# Editing a minibinder against bacterial acetyl-coenzyme A synthetase

The binder covers a patch of strands and loops on bacterial acetyl-coenzyme A synthetase, where tyrosines, a proline and small residues lie among charged side chains. It is a 91-residue minibinder that meets this surface with its third and fourth helices.

Target sequence: MDEDGYFWFVGRADDVIISAGYRIGPFEVESALLEHPAVLESAVVASPHPERGAIVKAFVRLRPGVVPSEQLVRELQEHVKRTTAPYKYPREIEFVEDLPKTVSGKIRRVELRQREWERKGYRSSSS

Starting binder: SYEIRRNVRRLYRNLGLNDRGVRRTARRYVDMIARAAARRDYETALVLLLELIDILIEALKTASDDDKRKIRRIIRILQQLTGVVQDAEEQ

Backbone model:
């Protein structure tokens, strides 16, 4: 274990997604997506769902030259199922040109989640 | 597994849907979930729980108002059972 403070799921536990009662770690899903050759980077957040509470949603930046398609969405979903578990796949994938980042280059997942909740008509809990 | 059996009993008490096709399907899935959980096959139980939740969410689209209320209650119990089964699997 290295001295850089090896990634603790404690920080990821704060980001745990509960979908239809399943607890799913977004890091596990992000890592599985990054293993796919079409994927340049990914960010996984909870997206609201009226019956499940939330679903796993992935924002995916594709490598240059890769064309977004419904076929590619299904391919990525099956890849995550095989890499993790049949119930841990992102139910929604949105292809994006870029992801919001801090000045240090870290993806701003809280901002993505917040935009997603507002976009789907849910109120922000902390304002 | 006491918590699992308790929630399975709650499911059986709530399967009185008016739509006979949905009722039959839900009962079949609850039977399979109960058998998988009884043999401690929690991965299979979790897959079946997910499948039944998906089926019931789809059924909501065309259900009567009375069955919608009943289906939503079943979904809530299924979600509670899912958490309990996942806890058991992680031990």
């Amino acid at each position: 274990m290295d001295e850089d403070g090896y990634f603790w799921f404690v920080g990821r536990a704060d980001d745990v997604i509960i979908s239809a009662g399943y607890r799913i770690g977004p890091f596990e899903v992000e890592s599985a997506l990054l293993e796919h050759p079409a994927v340049l980077e990914s960010a996984v957040v909870a997206s609201p769902h009226p019956e499940r509470g939330a679903i796993v949603k992935a924002f995916v930046r594709l490598r240059p030259g890769v064309v977004p398609s419904e076929q590619l969405v299904r391919e990525l979903q099956e890849h995550v199922k095989r890499t993790t578990a049949p119930y841990k796949y992102p139910r929604e994938i949105e292809f994006v040109e870029d992801l919001p980042k801090t000045v240090s280059g870290k993806i701003r997942r809280v901002e993505l989640r917040q935009r997603e909740w507002e976009r789907k008509g849910y109120r922000s809990s902390s304002s | 597994s006491y918590e699992i059996r308790r929630n399975v009993r709650r499911l059986y008490r709530n399967l009185g849907l008016n739509d006979r096709g949905v009722r039959r399907t839900a009962r079949r899935y609850v039977d399979m979930i109960a058998r998988a959980a009884a043999r401690r096959d929690y991965e299979t139980a979790l897959v079946l729980l997910l499948e039944l939740i998906d089926i019931l969410i789809e059924a909501l689209k065309t259900a009567s108002d009375d069955d919608k209320r009943k289906i939503r209650r079943i979904i809530r119990i299924l979600q509670q059972l899912t958490g309990v089964v996942q806890d058991a699997e992680e031990q």

All structures and binding effects here are computed, and none is measured. Each trial is compared with the baseline, the best design up to that point.

## Trial 1: L46I/I57L

L46I/I57L is a large predicted loss for binding. Both edits change side-chain branching on helix 3. I46 still lies against target Y22 and Y87 but lacks the backbone hydrogen bond from L46 to Y22. L57 keeps target E51 and R52 and loses H49, while binder L60 leaves E51. Either edit could be responsible, and the starting design remains the baseline.

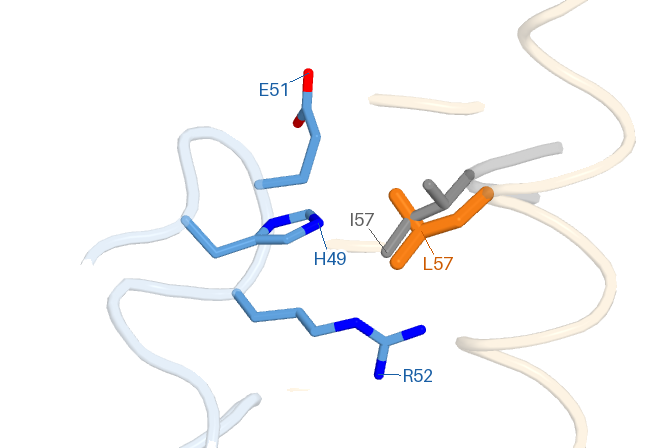
I57L beside target H49, E51 and R52, with the old side chain gray, the new one orange and target residues blue. Here and below, any dashes link polar atoms that lie close in one sampled model; only those that persist from model to model count as bonds in the text.

## Trial 2: L46F

Under L46F, predicted binding is much worse. The ring touches target Y22 and Y87 as leucine does, but the backbone hydrogen bond to Y22 disappears. Binder I53 loses target A20, and binder T82 trades contact with target G21 for a hydrogen bond to the A20 backbone. These shifts suggest that the bulkier side chain disturbs the seating of both helices.

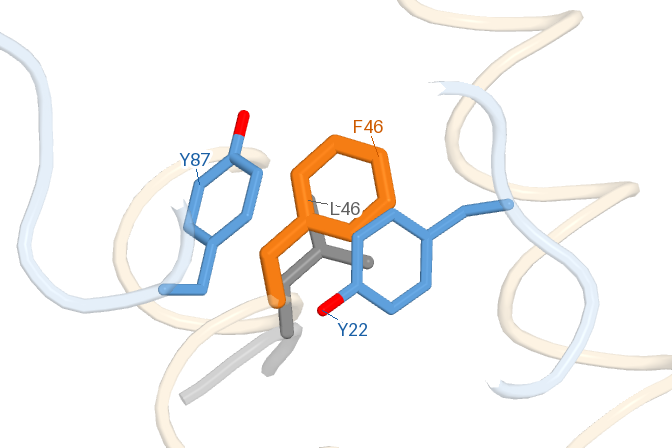
L46F with target Y22 and Y87.

## Trial 3: E89K

Carrying E89K, the modelled complex appears more stable than the baseline. On helix 4, E89 only grazes target Y87, and K89 has no lasting target contact. Binder E43, however, gains a hydrogen bond to Y87. The benefit may be indirect, with the charge reversal making this region more hospitable to E43. E89K is carried forward.

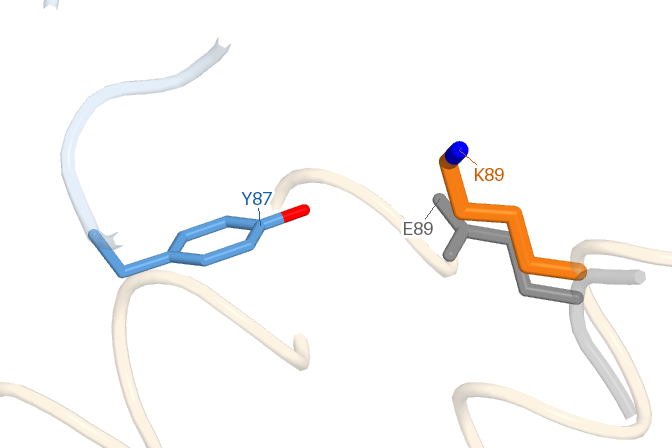
E89K with target Y87.

## Trial 4: E43P/L46F/I57V

E43P/L46F/I57V is predicted to weaken binding sharply. Proline cannot make the side-chain hydrogen bond from E43 to target Y87, and position 43 loses touch with the target. F46 retains both target tyrosines, binder V47 loses Y87, and the shorter V57 no longer reaches target H49. L46F is already costly alone, but each edit's share here is unresolved.

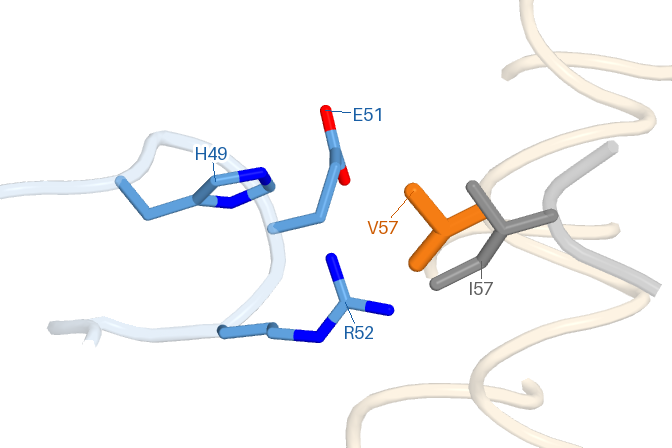
I57V with target H49, E51 and R52.

## Trial 5: L50H

Next to the baseline, the L50H variant is predicted to bind about equally well. L50, on helix 3, rests against target Y22 and Y87. Histidine keeps both and adds hydrogen bonds to target R91 and the P86 backbone, while the binder backbone at 46 and 50 bonds to Y22. The cost of burying a polar ring may offset these bonds. The edit is not retained.

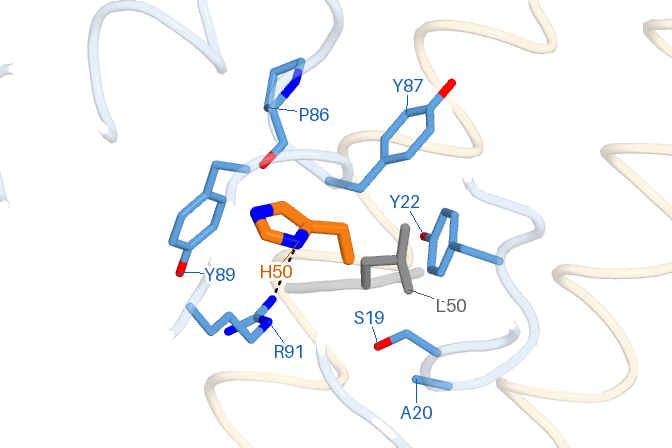
L50H among target residues including Y22, P86, Y87 and R91.

## Trial 6: E43N/L50I/Q79M

E43N/L50I/Q79M is a predicted loss for binding. N43 only brushes target Y87, without the hydrogen bond that glutamate makes, while I50 preserves contact with both target tyrosines. On helix 4, M79 touches target A20, G21 and R52 but cannot replace the hydrogen bond from Q79 to the E51 backbone. The missing polar contacts may contribute, though no edit is isolated.

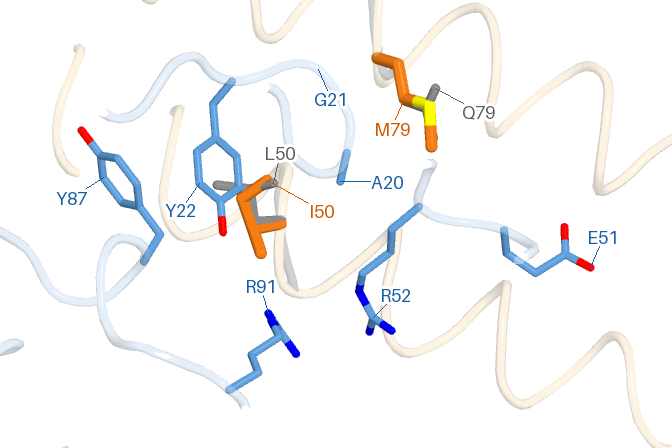
Q79M and L50I near target A20, G21, Y22, R52 and Y87, with the old binder laid onto the new pose.

## Trial 7: V47L/I57V

Under V47L/I57V, binding is expected to be worse. L47 meets target P86 and Y87 just as valine does. V57 stays against target E51 and R52 but gives up H49. That lost contact or a poorer fit of leucine at 47 could matter, and the contacts do not settle which.

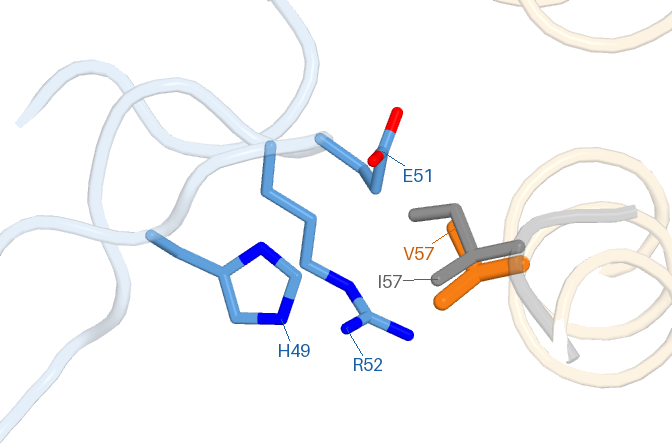
I57V beside target H49, E51 and R52.

## Trial 8: L50H/Q79S/T82S

Carrying L50H/Q79S/T82S, the predicted complex appears more stable than the baseline. H50 again forms hydrogen bonds with target Y22, R91 and the P86 backbone. On helix 4, S79 gives up glutamine's bond to the target E51 backbone, S82 gives up threonine's contact with target G21, and both serines bond to the A20 backbone.

Small hydroxyl side chains plausibly suit the exposed backbone of this loop. Because L50H alone is neutral, the gain seems to need one or both serines, perhaps in concert with histidine. All three edits join the baseline.

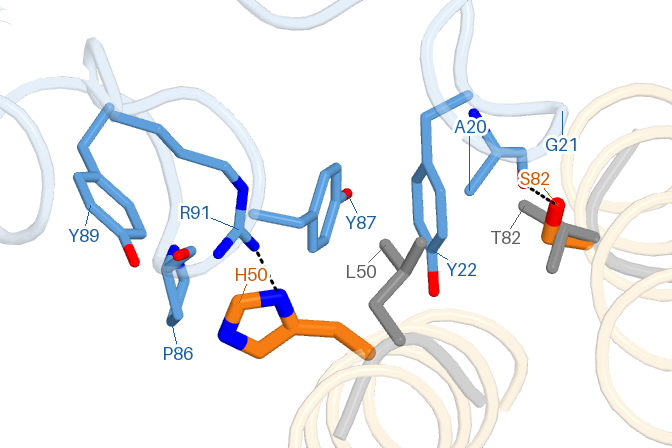
L50H and T82S among target residues including A20, G21, Y22, P86, Y87 and R91.

## Trial 9: L46I/V47I

L46I/V47I strengthens predicted binding. I46 keeps target Y22 and Y87, and the longer I47 reaches Y87 as well as P86. Binder G83 gains a backbone-to-backbone hydrogen bond with target G21, and binder K89 now bonds to Y22. Binder H50 picks up target A20 but loses its bonds to Y22 and R91, and S82 eases away from Y22.

The isoleucines may seat the helices more favorably. Position 46 loses its backbone bond to Y22 here too, so that loss alone is unlikely to explain trials 1 and 2. Both edits are carried forward.

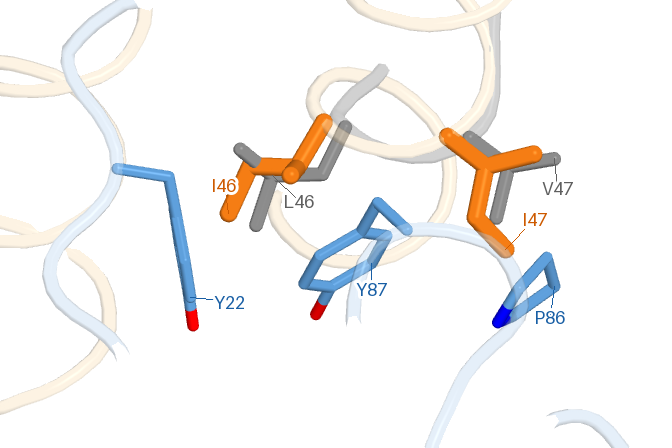
L46I and V47I with target Y22, P86 and Y87.

## Trial 10: S82Q

Next to the baseline, the S82Q variant is predicted to bind worse. S82 now only skims target A20, G21 and Y22, whereas glutamine presses against G21 and Y22. The binder loses the hydrogen bonds from G83 to G21 and from K89 to Y22, and its H50 shifts from A20 to Y22. The longer side chain probably hinders the close approach of helix 4.

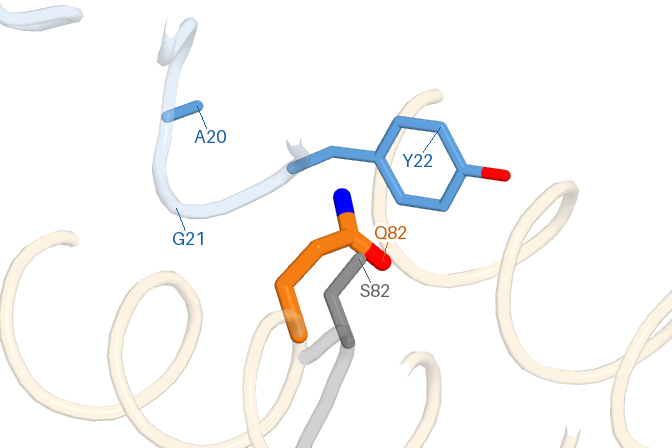
S82Q with target A20, G21 and Y22.

## Trial 11: L60G

L60G is roughly binding-neutral in the prediction. Removing this helix 3 side chain ends its contact with target E51, and binder R72 loses its salt bridge to the same residue. In exchange, binder I75 meets E51 and H50 bonds to target R52. This edge of the interface appears able to rearrange at little cost. The baseline keeps L60.

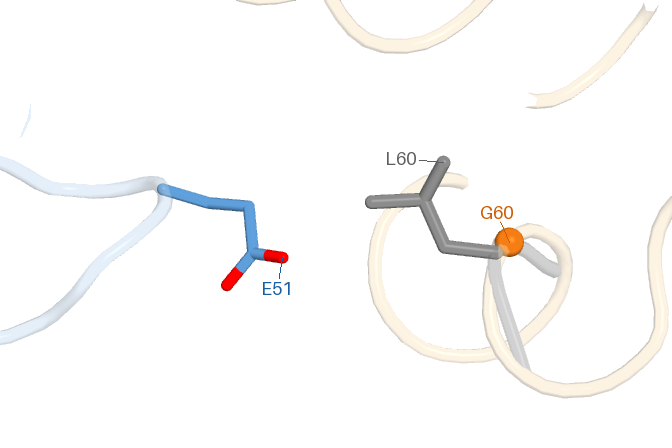
L60G with target E51.

## Trial 12: R72F/Q86E/E90M

Under R72F/Q86E/E90M, predicted binding is much worse. The variant cannot be placed reliably on the target, so its contacts are unknown. In the baseline, binder R72 pairs with target E51 and binder E90 with target R23, while Q86 lies against Y22 and R23 and bonds to the R23 backbone. The edits remove the charges behind both salt bridges. Since trial 11 tolerates losing the E51 bridge, the changes near R23 are plausible suspects.

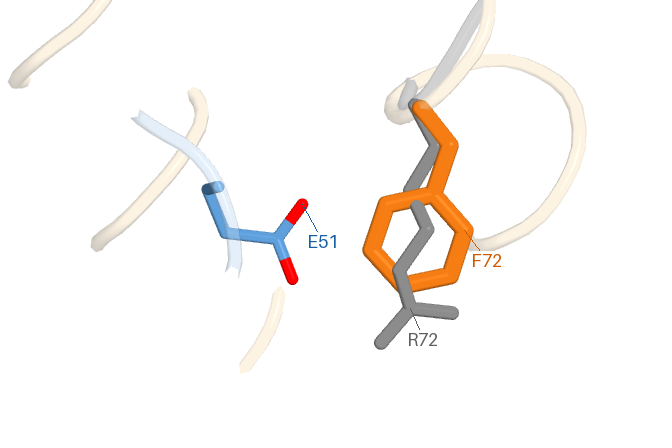
R72F near target E51, with the variant laid onto the earlier design's pose.

## Trial 13: I57V/S79A

Carrying I57V/S79A, the modelled complex appears about as stable as the baseline. V57 touches target E51 and R52, as I57 does in this background. S79 no longer hydrogen-bonds to target A20 in the baseline, and alanine preserves the remaining contact. Both positions seem to tolerate slight trimming, but neither edit is retained.

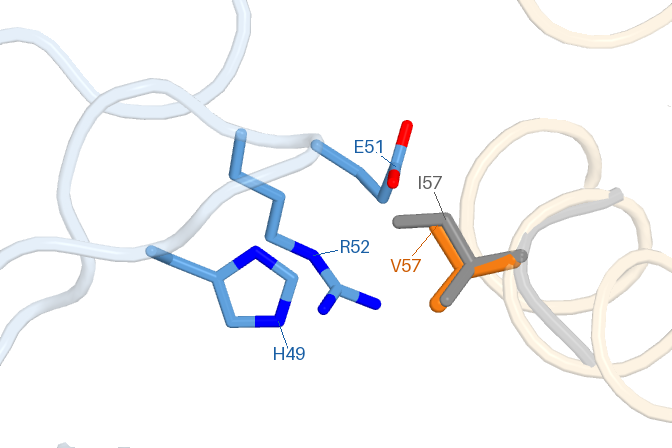
I57V near target H49, E51 and R52.

## Trial 14: S82D/Q86R/E90K

S82D/Q86R/E90K greatly weakens predicted binding, and no dependable binding geometry emerges. The edits replace the binder's Q86 hydrogen bond and E90 salt bridge to target R23 with positive side chains that would likely repel it. Aspartate at 82 also brings a charge to the close approach at target A20 and G21. These explanations rest on the baseline structure and cannot be separated.

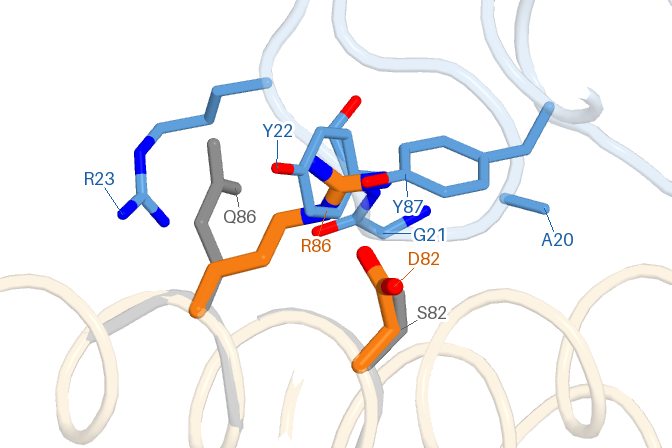
Q86R and S82D near target A20, G21, Y22, R23 and Y87, with the variant laid onto the earlier design's pose.

## Trial 15: I46T/R72Y/Q86W

Next to the baseline, the I46T/R72Y/Q86W variant is predicted to bind far worse, and its position on the target is uncertain. Threonine offers target Y22 and Y87 less nonpolar surface than I46 does. Tyrosine lacks the charge that pairs R72 with target E51, and tryptophan puts a bulky ring where Q86 bonds to the target R23 backbone. Any of these could contribute.

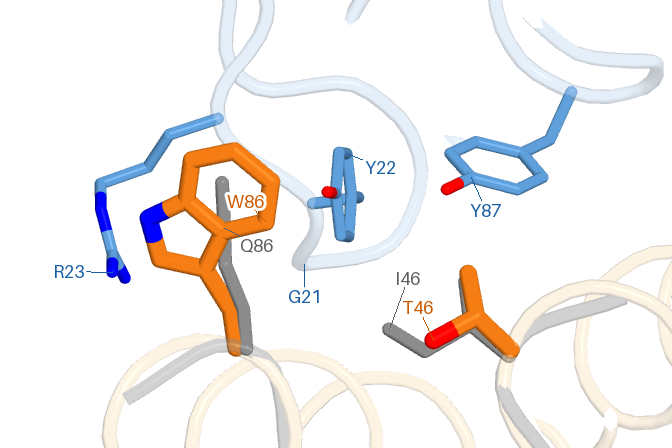
Q86W and I46T near target G21, Y22, R23 and Y87, with the variant laid onto the earlier design's pose.

## Trial 16: S82T

S82T is a large predicted loss for binding. Threonine leans on target G21 and Y22, which serine only skims. On helix 3, E43 and I47 no longer nestle against target Y87, and H50 leaves A20 while regaining a backbone bond to Y22. One added methyl group thus seems to shift the wider interface. Earlier baselines carry T82, so its cost may depend on the edits made since.

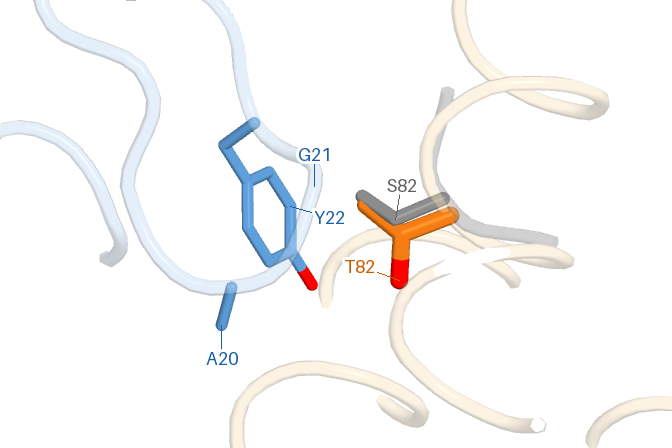
S82T with target A20, G21 and Y22.

## The best design

The best design comes from trial 9 and carries L46I/V47I/L50H/Q79S/T82S/E89K. It is predicted to bind far better than the starting design, with a confidently modelled interface.

Final binder: SYEIRRNVRRLYRNLGLNDRGVRRTARRYVDMIARAAARRDYETAIILLHELIDILIEALKTASDDDKRKIRRIIRILSQLSGVVQDAKEQ

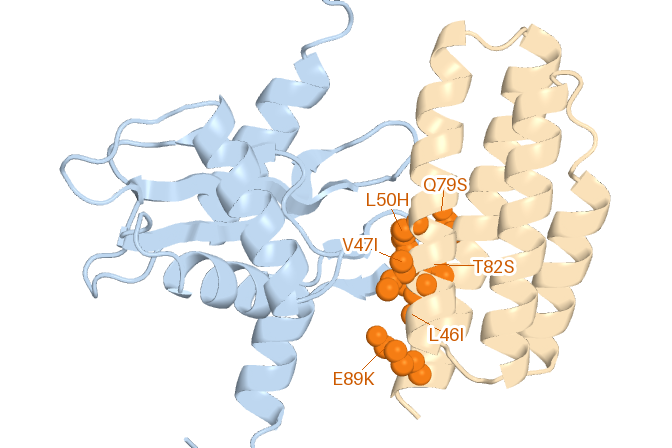
The whole final complex, with the target pale blue, the binder pale orange and side chains that differ from the start as orange spheres.

## What the target wants from a binder

The predictions favor aliphatic side chains of moderate size against target Y22, P86 and Y87, best supplied here by isoleucines at binder 46 and 47 together. Phenylalanine at 46 is disfavored. Binder E43 and K89 add hydrogen bonds to the tyrosines, and position 50 accepts leucine or histidine.

Facing target A20 and G21, small residues are favored: serine or alanine at binder 79, serine at 82, and G83 making a backbone hydrogen bond. In this arrangement, glutamine and threonine at 82 are best avoided.

The best model pairs target arginines with binder acids, D54 with R52 and R91, and D87 and E90 with R23, although none is tested alone. Binder Q86 bonds to the R23 backbone, and every variant replacing it fares far worse, always alongside other edits. Keeping this glutamine and avoiding positive charge nearby is the cautious reading. The edge at target E51, served by binder I57, L60 and R72, appears more forgiving.